# Mutating a minibinder against a DUF5615 protein

The target is a DUF5615 domain-containing protein from Bacteroidota, and the binder is a 67-residue miniprotein. All structures and binding effects described here are computed, not measured.

Target sequence: MKFLIDAQLPKALAVFMREKGIDAVHTLELPNRNATKDSEIRMLSMANERIVISKDADFYDSYTAKQEPYKLVYLTIGNLSNKDLLHLFDKNLGHLMAVLERSSVVEMNQHFLITLF

Starting binder: NFVKLKVKKKDKAIKPQFEKELSPKQLKIFKKHRKKIIKKAKKVLKVKVKRGEVKDGEVEVPVILFN

The binder's second strand pairs with a target strand: P62, I64 and the following loop residue F66 form backbone hydrogen bonds with target T115, L113 and H111, respectively. Alongside, the binder's first helix runs from H33 to V47 across target F112, L116, Y60 and F117, and its K40 forms a salt bridge with target E107.

Each variant is built on and compared with the reference, the best design so far. All mutations are in the binder.

## V61S and F66T

Strand residue V61 rests on target I114, while F66 nestles among target N92, M108 and Q110 through L113. The variant scores below the reference and yields no reliable bound structure. Shrinking two hydrophobic side chains to polar ones may remove too much buried surface, though their effects cannot be separated here.

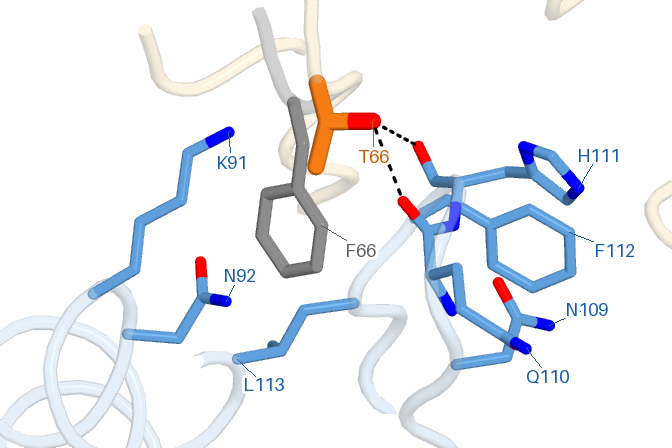
F66T near target N92, H111 and F112, with the old side chain gray, the new one orange and target residues blue. Dashes in these pictures mark polar contacts in a single prediction; the description keeps to bonds found in a majority of the models.

## R51N and F66E

Helix residue R51 only grazes target Y63, Q67 and F117, whereas F66 fills its broad pocket. Together these mutations are predicted to diminish binding. N51 merely brushes target Q67. E66 keeps its hold on target H111 and gains a salt bridge with target K91, but an exposed ion pair probably cannot replace the ring's lost packing.

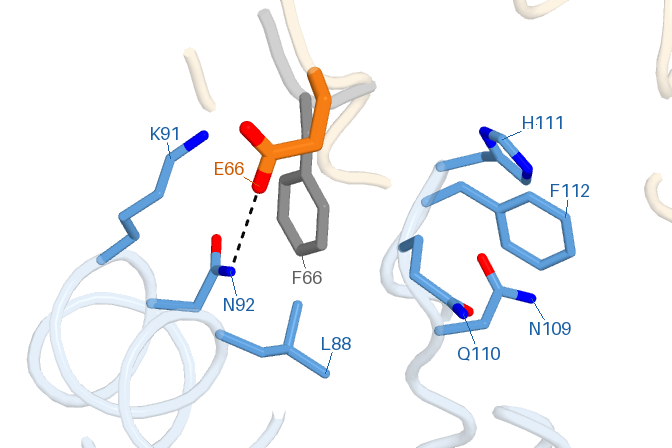
F66E with target K91, N92 and H111.

## A41S and K43G

On the helix, A41 lightly touches target I114 and K43 lies against target Y60. This variant scores far below the reference, with no dependable placement on the target. Glycine removes the side chain that met Y60, and both new residues favor helices less, so the helix itself may suffer.

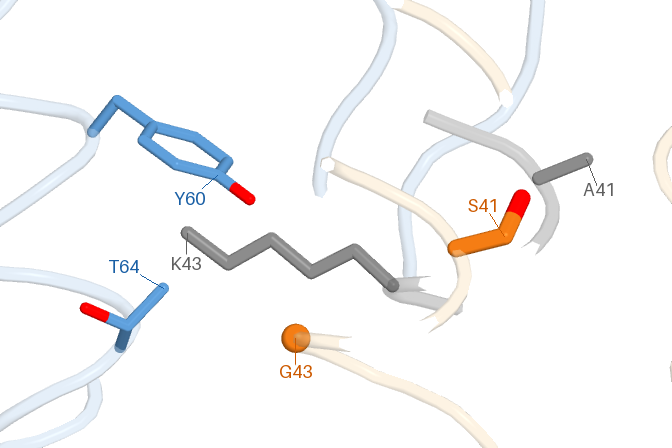
K43G and A41S, with target Y60 and T64.

## K40H and R51Q

K40 supplies the salt bridge to target E107, and R51 sits at the edge of the interface. The pair scores below the reference. H40 turns to target I114 and L116, Q51 has no stable partner, and binder K36 takes over the bridge. Binder I37 and V61 lose contact with target F112 and I114, suggesting that the replacement bridge comes with a poorer fit.

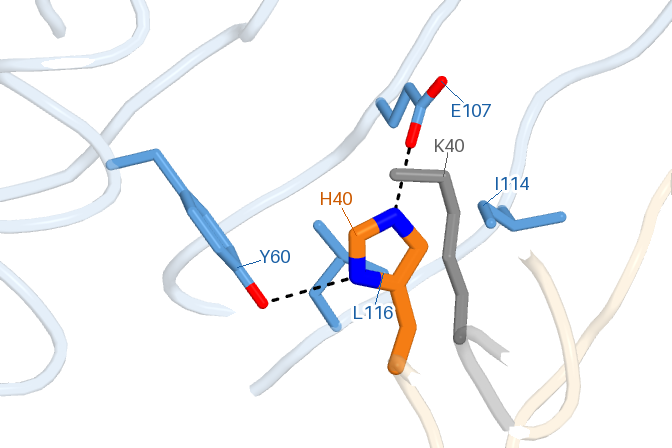
K40H with target E107, I114 and L116.

## L65A

L65, in the pairing strand, makes only glancing contact with target H111 and F112. Trimming it is predicted to boost binding greatly, and the variant becomes the reference. A65 packs against target F112, and binder V44 and K48 reach target F117, although a few contacts elsewhere lapse. The smaller side chain may let the binder settle differently.

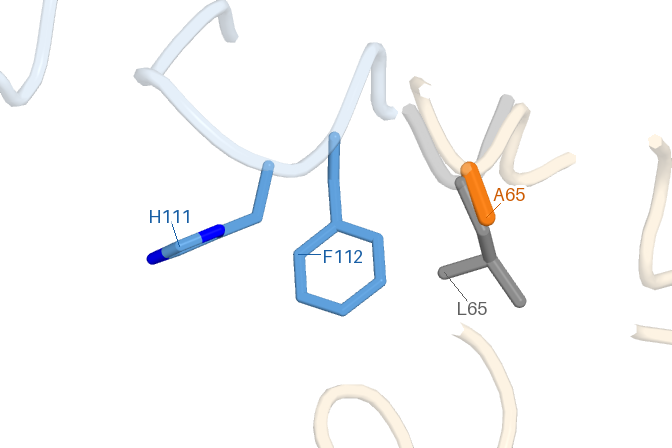
L65A beside target H111 and F112.

## I37L and A65L

Helix residue I37 touches target F112 and I114, and A65 touches F112. Changing the first and restoring leucine at the second scores above the reference, so both are carried forward. L37 packs on target F112, L65 again skims the surface, and binder K40 and V61 pick up target I114.

Only I37L now distinguishes this design from the start, so it accounts for the net gain. Leucine's shape and greater helix preference may suit this position.

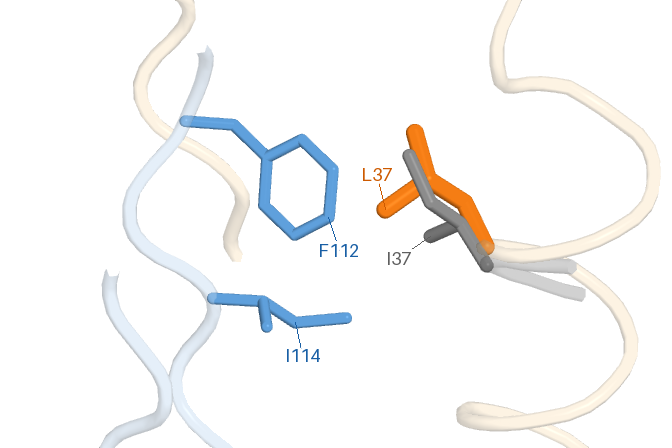
I37L with target F112 and I114.

## K40Y and R51H

In this reference, K40 bridges to target E107 and touches I114. R51 now hydrogen-bonds to the backbone of target Y63 and T64 and rests against T64 and Q67. The predicted result is sharply diminished binding. Y40 trades the salt bridge for a hydrogen bond, H51 finds no lasting partner, and binder V44 and K48 leave target F117. Losing two long, charged side chains plausibly loosens the helix.

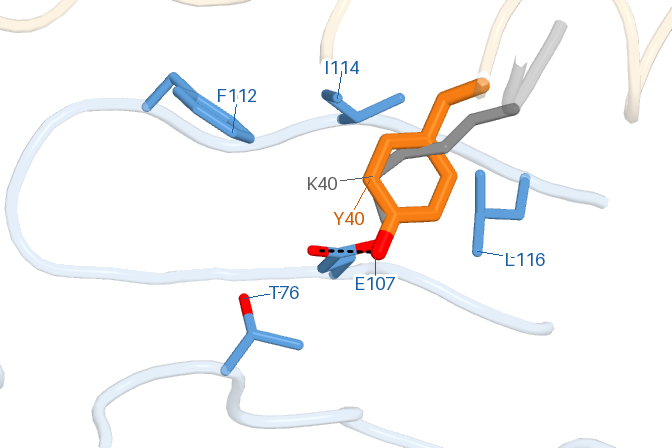
K40Y with target E107 and I114.

## I29Y and R51Q

I29 meets target H111 at one end of the helix's contact surface, and R51 holds the target backbone at the other. The variant falls far below the reference in score. Y29 adds target F112, but binder H33 loses both H111 and F112, and binder I64 loses target H95. Q51 scarcely reaches target T64 and Q67. Crowding by tyrosine, the missing arginine hydrogen bonds, or both could be responsible.

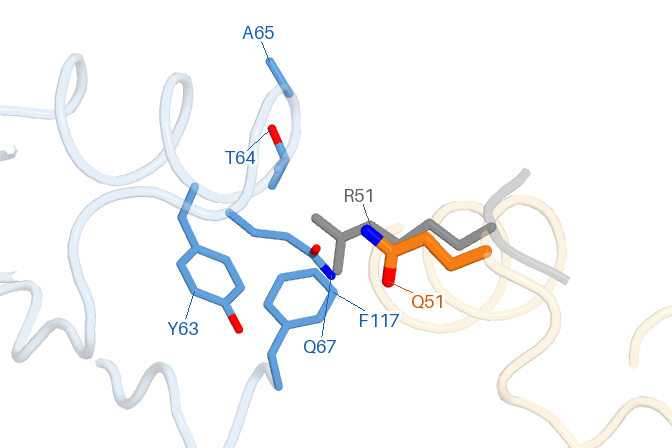
R51Q with target Y63, T64 and Q67.

## F2Y and F66L

F2 brushes target V99, and F66 occupies its pocket. The variant scores about level with the reference and is not kept. Y2 has no consistent contact. L66 retains target N92, H111 and F112 and the backbone bond, while binder N67 gains a hydrogen bond to target K91. Leucine seems to supply enough hydrophobic bulk, unlike the threonine and glutamate tried earlier.

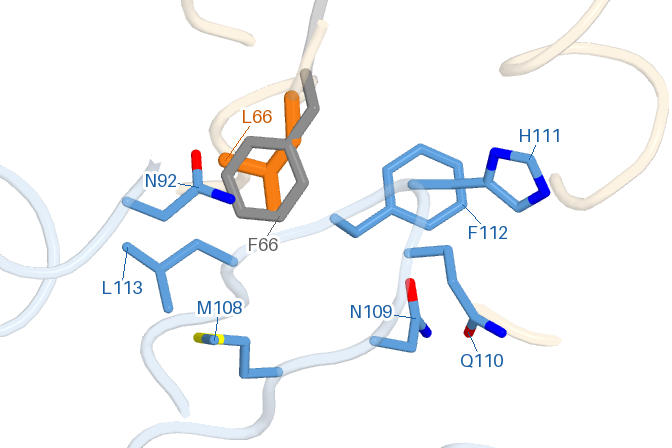
F66L among target N92, H111 and F112.

## V47A

V47 sits on the helix against target T64 and F117. This single mutation is predicted to diminish binding severely. A47 still touches F117 but loses T64. Binder K43, V44 and R51 also lose contacts with target Y60, F117 and Y63, respectively, although L37 gains target I114. Valine's two extra methyl groups probably seat this whole stretch of helix.

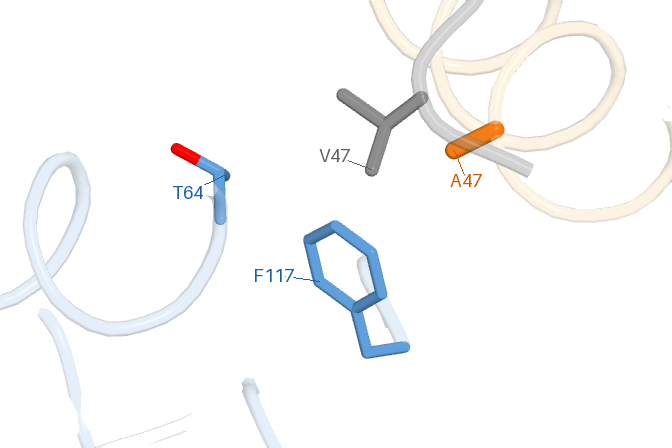
V47A with target T64 and F117.

## K43F and P62K

K43 lies on target Y60, while P62 packs against target T115 and bonds to its backbone. The combination scores above the reference and replaces it. F43 covers both target Y60 and T64, K62 makes a further hydrogen bond to T115, and binder F66 gains target L88, while K40 leaves I114. An aromatic ring suits a tyrosine neighbor, and replacing proline frees a backbone NH in the strand. Either could explain the gain.

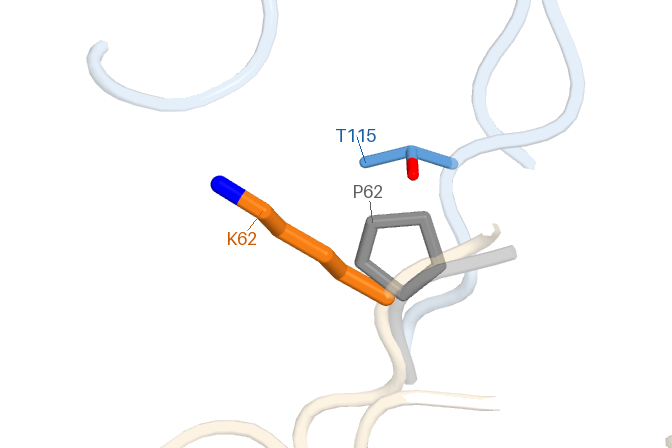
P62K beside target T115.

## H33N and K46A

H33 packs against target H111 and F112, whereas its fellow helix residue K46 has no regular partner. Predicted binding is essentially unchanged, and the reference stands. N33 retains only F112, A46 stays clear of the target, and binder F66 loses target L88. These lost contacts appear to matter little.

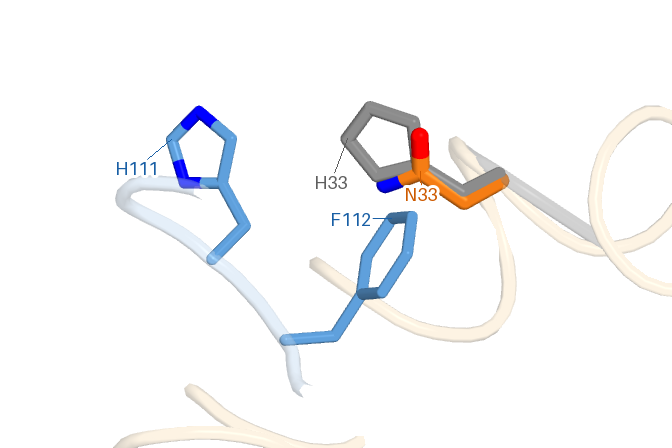
H33N with target H111 and F112.

## H33N and E53A

The same H33 mutation is now paired with one at loop residue E53, which grazes target Q67. The score is again comparable, so neither is adopted. N33 keeps F112 and A53 makes no steady contact, further suggesting that position 33 can do without target H111.

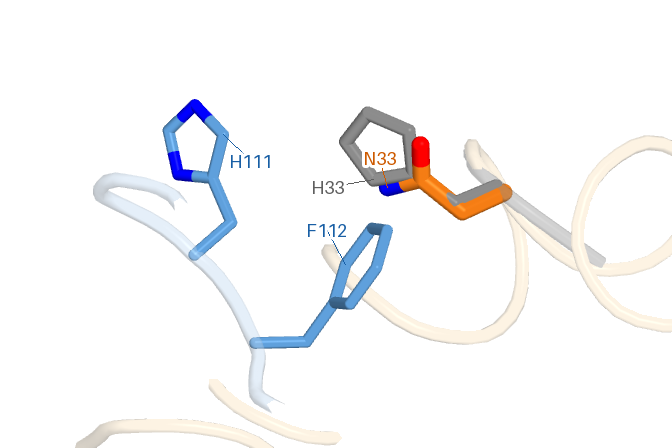
H33N beside target H111 and F112, in the variant carrying E53A.

## F2Y and V61S

F2 now packs on target V99, and V61 on target I114. This variant scores on a par with the reference, which is retained. Y2 leaves V99, but S61 still touches I114 and hydrogen-bonds to the backbone of target T115, while binder L37 gains I114. Serine's tolerance here points toward F66T as the earlier pair's problem, although the background has changed.

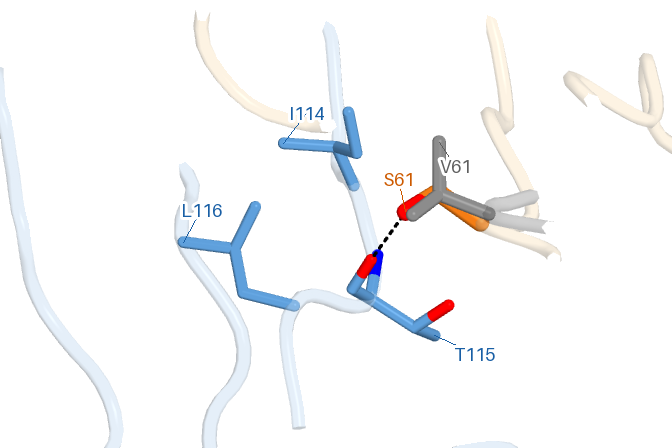
V61S with target I114 and T115.

## Q17E

Q17 lies in a loop without a stable target contact. Adding a negative charge leaves predicted binding about the same, and the mutation is set aside. E17 is likewise unengaged, which probably explains the indifference.

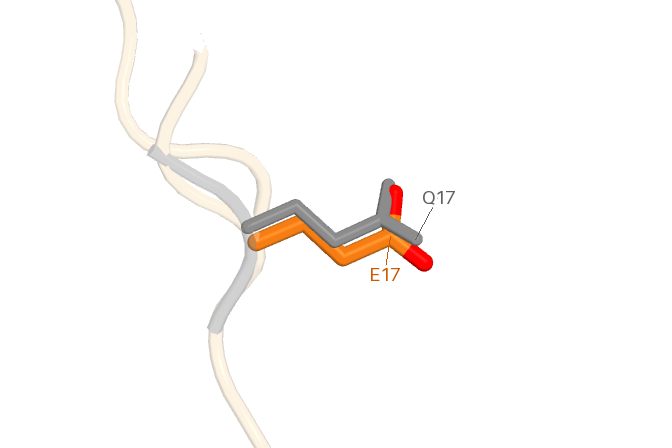
Q17E, with no target residue close enough to draw.

## F43H and I64P

F43 covers target Y60 and T64, and I64 packs on target H95 and L113 while pairing with the L113 backbone. The variant scores far below the reference. H43 hydrogen-bonds to Y60 but loses T64, and binder H33 and F66 lose target H111 and L88. P64 keeps its predecessor's contacts, so these reveal little. Proline may nevertheless strain the strand, and histidine offers less hydrophobic surface.

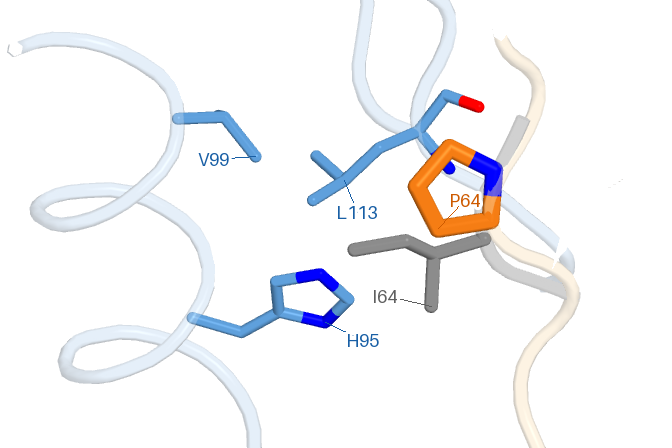
I64P with target H95, V99 and L113.

## The design carrying I37L, K43F and P62K

The best design has these three mutations, scores far above the start and has a confidently predicted interface.

Final binder: NFVKLKVKKKDKAIKPQFEKELSPKQLKIFKKHRKKLIKKAKFVLKVKVKRGEVKDGEVEVKVILFN

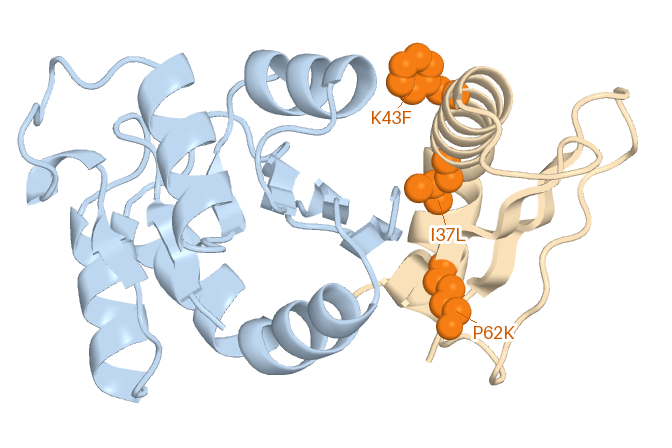
The final complex, with the target pale blue, the binder pale orange and side chains that differ from the start as orange spheres.

## What this target wants

The predictions favor a binder strand paired with target H111, L113 and T115 through positions 66, 64 and 62. Position 66 wants a large hydrophobic side chain, phenylalanine or leucine. The best design has isoleucine at 64 and lysine in place of proline at 62.

Along the helix, they favor leucine at 37 against target F112 and valine at 47 near target T64 and F117, the two preferences that can be traced to single mutations. Paired mutations also support phenylalanine at 43 against target Y60, lysine at 40 opposite target E107, and arginine at 51 reaching the target backbone.

Binder positions 2, 17, 33, 46, 53 and 61 appear to tolerate the replacements tried. The changes to avoid are alanine at 47 and, less certainly, polar residues at 66, glycine or histidine at 43, proline at 64, tyrosine at 29, and replacement of K40 or R51.